# A helical minibinder for L-threonylcarbamoyladenylate synthase

This site on L-threonylcarbamoyladenylate synthase from Bacteroidales mixes helices with loops, and nonpolar side chains with charged ones. The chemical problem was to cover the greasy parts without burying polar groups that had no partner. Every structure below was modelled, and every effect on binding came from a calculation rather than an experiment.

Target sequence: MFNAAEMSMQDDIEAAVSVLRGGGVILYPTDTVWGLGCDACNDYAVAHIFDIKRRPSAKSMLLLVSGMEMVSRHVASVPDAARSILADAKRPTTIIYDSVRSISPLLFAEDGSVGIRIPDYHFCAELCRLLGKPIVSTSANISGHPAPAAFAQIDRQIIDAADYVCETGRAGRPQMQPSDIIKVSADGTVTNIRVFDSGLDQRPKG

Starting binder, 77 residues: SEEELRKARRELKEAYLEFFREKYQEARKKHGPLTREIRRKISGEEQEEMSERREDIREAYRPLEAEYRRRRARRRR

Predicted structure:
Amino acid sequence: MFNAAEMSMQDDIEAAVSVLRGGGVILYPTDTVWGLGCDACNDYAVAHIFDIKRRPSAKSMLLLVSGMEMVSRHVASVPDAARSILADAKRPTTIIYDSVRSISPLLFAEDGSVGIRIPDYHFCAELCRLLGKPIVSTSANISGHPAPAAFAQIDRQIIDAADYVCETGRAGRPQMQPSDIIKVSADGTVTNIRVFDSGLDQRPKG
Amino acid sequence: SEEELRKARRELKEAYLEFFREKYQEARKKHGPLTREIRRKISGEEQEEMSERREDIREAYRPLEAEYRRRRARRRR
């Protein structure tokens, strides 16, 4: 049994943000799966995550942001279609944009695009808000290995590599369903990359 | 070509990753095993050099990015 009573969620968030500001890597809960993350504007930290995961350089990683205001700071012109999709979204949704700026170049896909998600989870929203910058989000596994569904399944090697391992959410239920992924080009073109059927589940995500 | 642009981006990304790996190796030689505190210190000390390196990489990407967008606009027609 893990004693979480010694650290509040707010203390956990503030400790994680302190590590992020110092260029460190955190292991943290999200509204999808546990993630490895860092300040998306810190090239050193981003490169470190690639090494921890043994991730091929051709692969990209997603960004978490606190809301549309942060998206607007990093996407030169947010397409109206992207705003509409996010306003109607009933599941975690990643938008791939093609005009992202002010982040590490290590995060661009080969086509120059970047996936960005607004998490529907207070913990992550506060991390992003207090850091004031996007946070890298990638699954908490060595590349090529199965993504862990819960904290208990995270490889010890990943835990040992993180500079801070969040206390919040360690007893949470397993989650295996990833976000939807929709590409929205600067000209407004919408391409569904991965979209799951959400019509059967009407529960609030907030 | 589009393949040439993708290859160029991949090669630039590999060069950038190698640059940071070299910085890690230098730090390990200087300080020994990299503790959390030392990694934080190194990250702070590298900020000025990293900003300049980031701008160099963005300059290399700028013409590729512009050409890529022009090709996607034509293809969508």

Changed positions always belong to the binder, and the residues they touched belong to the target. Each mutant was built on the best design so far, called the working design, and compared with it.

## The binder's two long helices

The starting design had no reliable placement on the target, and so no contacts to assign. The first mutant changed R to F at position 39 and R to V at 58, both in helix 2. Predicted binding stayed put. The pose remained uncertain, and the changes were not kept.

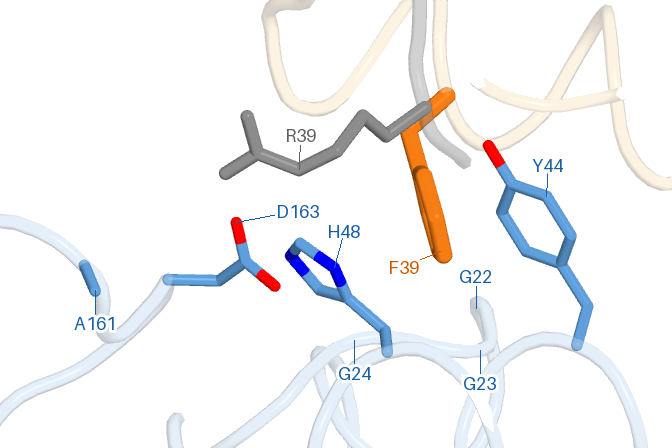
R to F at 39 near target G22, Y44, H48 and D163, with the old side chain gray, the new one orange and target residues blue. The close-ups each come from a single predicted structure, whose polar contacts are dashed; some don't hold up in repeat predictions, and the text doesn't count them.

Next came E to G at position 14 and R to K at 21, in helix 1, with R to S at 39. These changes yielded a binder predicted to be about equivalent to the working design. It too lacked a trustworthy pose and was set aside.

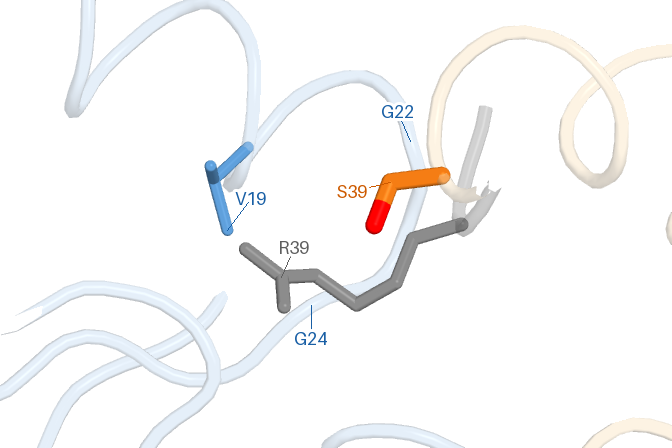
R to S at 39 near target V19, G22 and G24, with the old binder overlaid on the new pose.

Another mutant changed Q to E at position 47, in helix 2, and E to K at 65, in the following loop. It seemed that these left predicted affinity where it was. No definite placement emerged, and neither was retained.

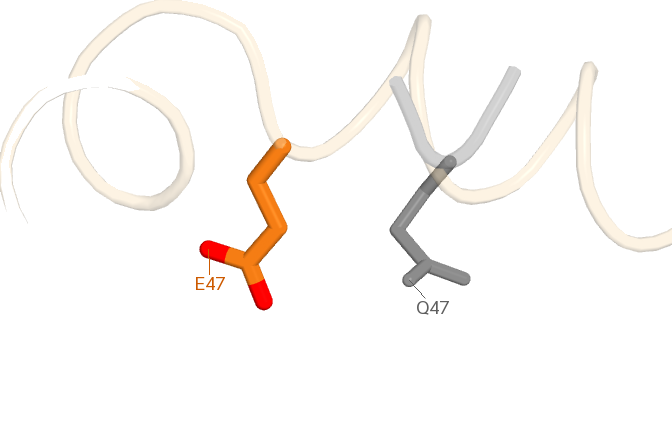
Q to E at 47, with the old binder overlaid on the new pose and no target residue near enough to draw.

Helix 1 then received K to E at position 13 and R to Q at 21. Under these changes, modelled binding was essentially unaffected. With no dependable contacts to interpret, the starting sequence stayed in place.

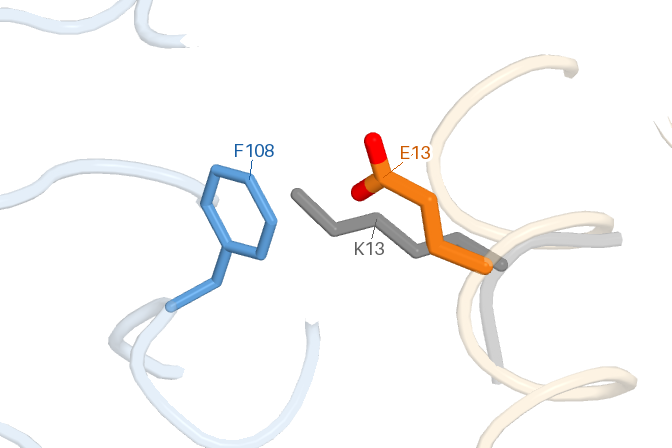
K to E at 13 near target F108, with the old binder overlaid on the new pose.

The next mutant paired S to Y at position 43, in helix 2, with E to R at 65. Predicted binding went up sharply, and this became the working design. The binder now had a defined pose, with its Y43 against the target's Y44, while R65 made no consistent contact. Aromatic packing may have anchored the helix, although the two changes were not tested apart.

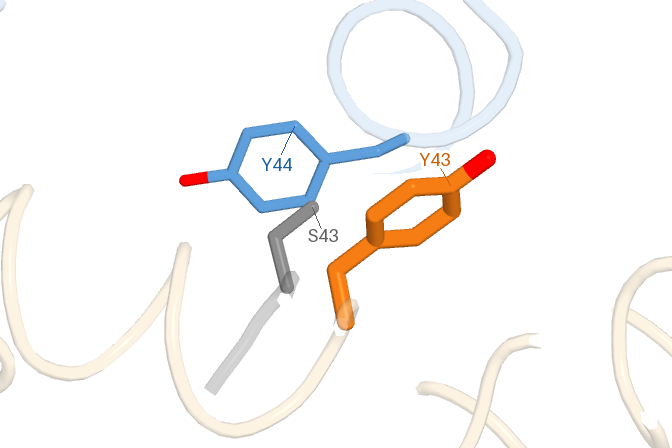
S to Y at 43 beside target Y44, with the old binder overlaid on the new pose.

K to Y at position 13 came with R to Q at 21 and R to Y at 40. Binder K13 had hydrogen-bonded to the backbone of target S57, L106 and F108. R21 had only grazed F50, D51 and R55, and R40 had brushed G22 and Y44. The result was a far looser predicted binder, which was dropped. The pose became uncertain again, plausibly because tyrosine could not replace a lysine ammonium group that served several backbone carbonyls at once.

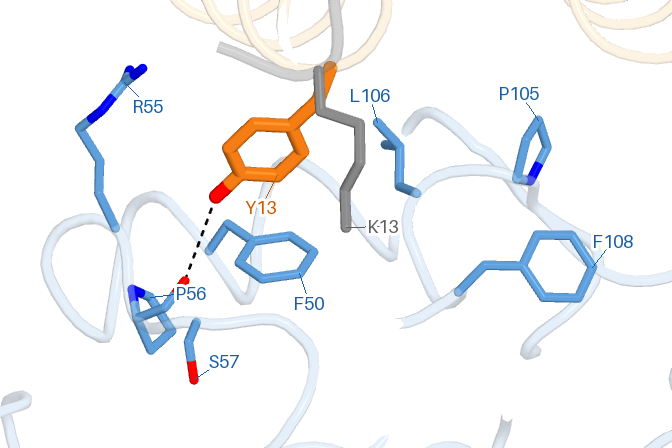
K to Y at 13 among target S57, L106 and F108.

## Along the helix 2 face

R to L at position 36 was combined with M to L at 50. Binder R36 had rested on target V19, and M50 had no lasting contact. It seemed that the pair left predicted affinity higher, and both were carried forward. L36 lay against G24 and D163, L50 still had no regular partner, and binder Y61 lost its packing on A109. A compact leucine may have fitted the glycine-rich loop better than arginine, but its share of the gain was not isolated.

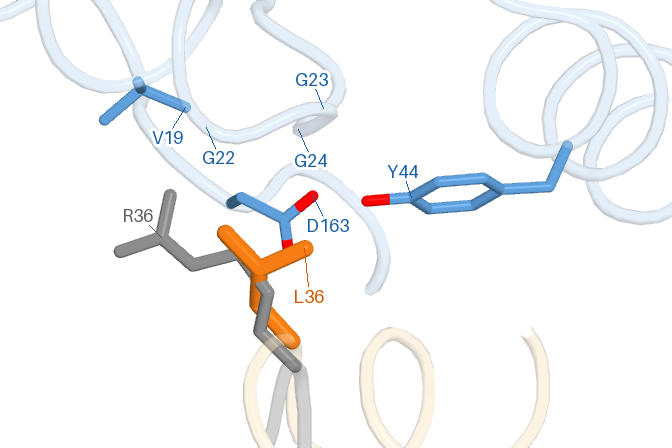
R to L at 36 near target V19, G24 and D163.

A further mutant changed R to K at positions 39 and 40, and Y to W at 61. Binder R39 had lain on H48 and formed a salt bridge with D163, and R40 had touched Y44. Y61 had hydrogen-bonded to the backbone of F108 and A109 and packed against F108 and G112. Under these changes, predicted binding was much worse, and they were discarded.

K39 kept the salt bridge but left H48, K40 met G22, and W61 retained only packing on F108. The binder shifted, its Y16 gaining D43 and P105 while helix 1 lost H48 and D51. Loss of the tyrosine hydroxyl probably contributed.

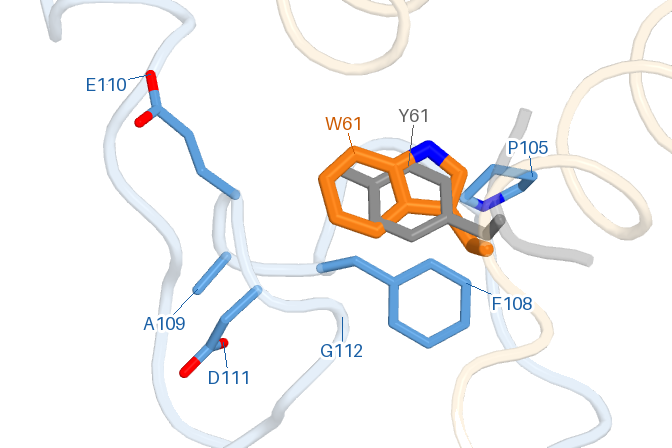
Y to W at 61 beside the target loop from F108 to G112.

Y to I at position 61, the tyrosine bonded to that loop, was then tried with K to R at 29, which had no stable contact. Predicted binding went down steeply, so neither was kept. Neither new side chain held on to the target, and binder F20 lost H48. Isoleucine, short and without a hydrogen-bond donor, presumably could not stand in for tyrosine.

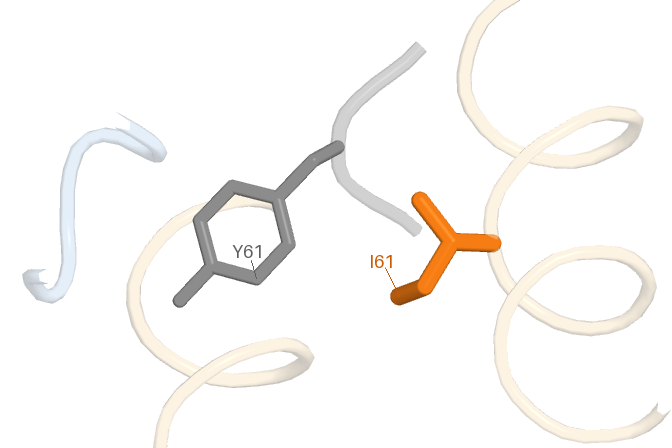
Y to I at 61, with the old binder overlaid on the new pose and no target residue near enough to draw.

## Helix 1 and its helix 2 neighbours

Y to I at position 61 appeared again, now with Y to F at 24, where the tyrosine had rested on target H48. This yielded a much looser binder in the model and was not adopted. F24 reached Y44, A47 and H48 in a shifted pose, but I61 again found no steady partner. Binder R9 also lost its hydrogen bond to the E110 backbone. The shared change at 61 was the likelier cause.

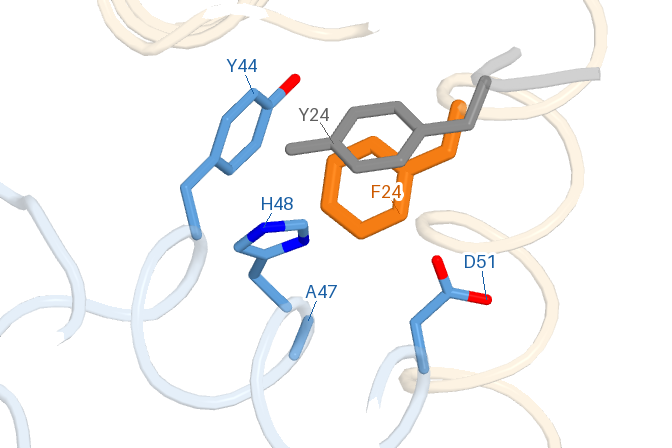
Y to F at 24 near target Y44, A47, H48 and D51.

F to M at position 20 was paired with I to F at 57. Binder F20 had covered Y44, A47 and H48, and I57 had touched P105. The pair seemed to leave predicted affinity far lower and was set aside. M20 kept Y44 and A47 but not H48. F57 stayed on P105, while binder R54 and R58 lost it, perhaps displaced by the larger ring. New polar contacts to target K59 and D187 apparently did not compensate.

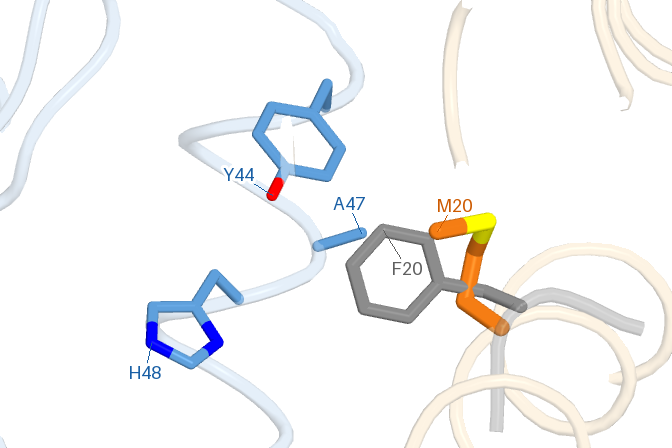
F to M at 20 near target Y44, A47 and H48.

The next changes were R to F at position 9, I to L at 42 and R to E at 54. Binder R9 had hydrogen-bonded to the E110 backbone, I42 had no steady partner, and R54 had packed on D43 and P105, forming a salt bridge with D43. Under these changes, computed binding was far worse, and none was retained. F9 merely leaned on E110, L42 touched Y44, and E54 put a negative charge beside D43. That repulsion and the lost hydrogen bond were both plausible causes.

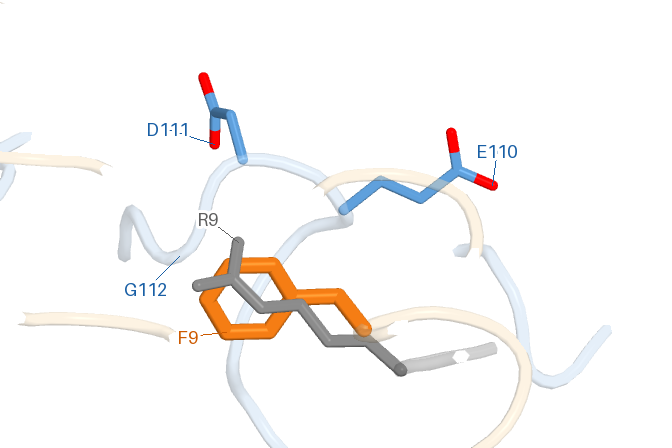
R to F at 9 beside target E110, D111 and G112.

Another mutant carried E to L at position 14, Y to Q at 16 and R to F at 58. Binder E14 had hydrogen-bonded to S57, Y16 had lain on L106, and R58 on P105. Predicted binding went down heavily, and the working design stood. Each replacement touched the same partner, but the hydrogen bond to S57 was gone. The pose also moved, costing contacts to H48 and the salt bridge from binder R28 to D51. No one change could be singled out.

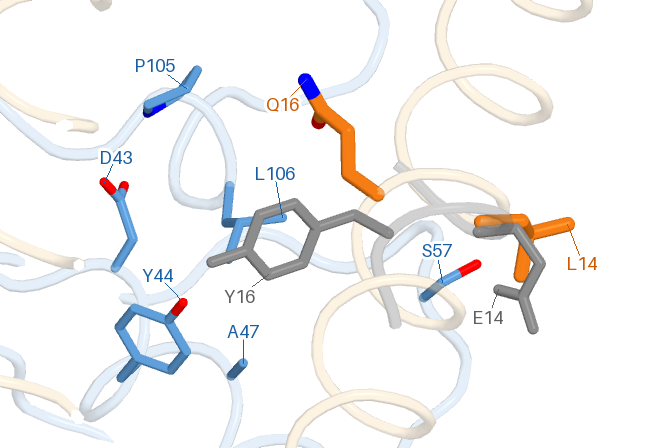
Y to Q at 16 and E to L at 14 near target S57, P105 and L106.

Y to S at position 24 removed a ring from target H48, while R to K at 54 altered the partner of D43 and P105. Together they yielded a binder predicted to roughly match the working design, which was left as it was. S24 only skimmed D51, and K54 preserved both the packing and the salt bridge. This suggested that positive charge sufficed at 54 and that the tyrosine at 24 added little.

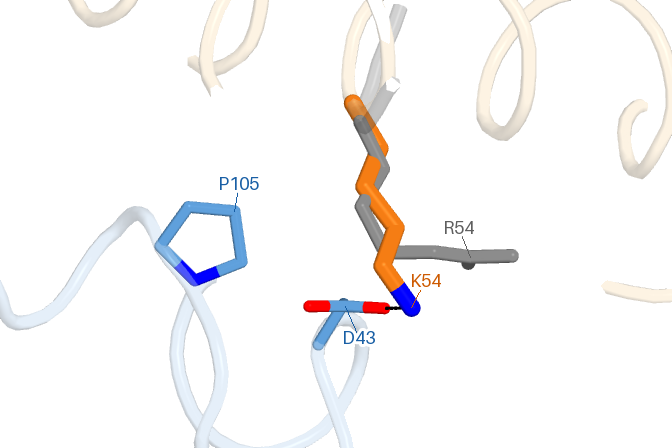
R to K at 54 beside target D43 and P105.

F to M at position 20 and I to F at 57 returned, joined by Y to F at 24. The old residues had covered the Y44 to H48 stretch and P105. It seemed that this combination left predicted affinity higher, and it became the working design. M20 lay on Y44 and A47, F24 on A47, H48 and D51, and F57 on P105 and L106. Binder L17 gained L106 and R9 bonded to the D111 backbone, although Y61 lost its bond to A109.

Only the change at 24 separated this mutant from the much poorer one with M20 and F57 alone. Without its hydroxyl, the ring may have settled more easily into space opened by methionine.

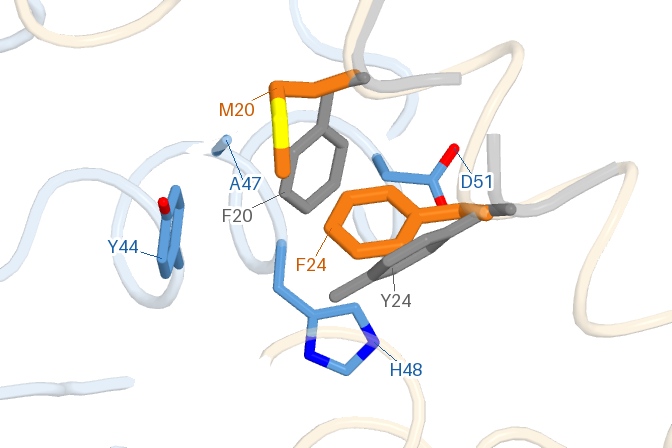
F to M at 20 and Y to F at 24 against target Y44, A47, H48 and D51.

Y to F at position 16 was tested with R to K at 58 and R to Q at 70, in helix 3. Binder Y16 had rested on L106, R58 had touched P105 and formed a salt bridge with D43, and R70 had met A186. Under these changes, predicted binding was worse, and they were not kept. F16 and K58 preserved the packing, but the salt bridge vanished and Q70 lost hold of the target. Binder R9, K13 and E14 also lost hydrogen bonds, which new ones to G22 and Y44 apparently did not offset.

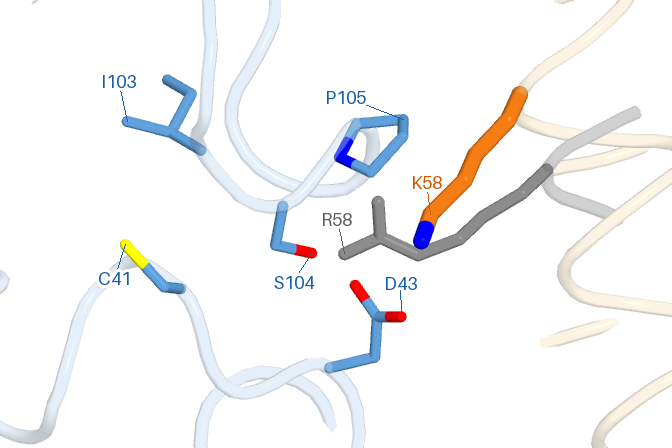
R to K at 58 near target D43 and P105.

## The whole interface

The best design carried M20, F24, L36, Y43, L50, F57 and R65. It had a confidently modelled interface and was predicted to bind far better than the start.

Final sequence: SEEELRKARRELKEAYLEFMREKFQEARKKHGPLTLEIRRKIYGEEQEELSERREDFREAYRPLRAEYRRRRARRRR

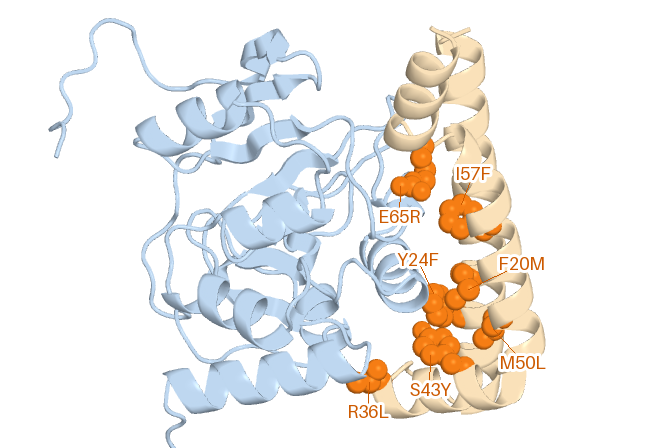
The final complex, with the target pale blue, the binder pale orange and side chains that differ from the start as orange spheres.

The predictions favored nonpolar cover over two target patches. Binder L17, M20, F24 and Y43 covered the helix bearing Y44, A47 and H48, while Y16, L17, F57 and Y61 covered P105, L106 and F108. Nearby, L36 met G24 and D163. M20 and F57 were favored only in company with F24.

Around these patches, the models favored donors to exposed target backbone, especially binder K13 and R9. They also placed positive side chains opposite target acids: binder R54 and R58 at D43, R28 at D51, R39 at D163 and R10 at E110. Lysine appeared acceptable at 54.

The predictions argued against an acid facing D43, aromatic replacements at 9 or 13, and isoleucine or tryptophan at 61. Each of those changes came with others, so the warnings remain inferences.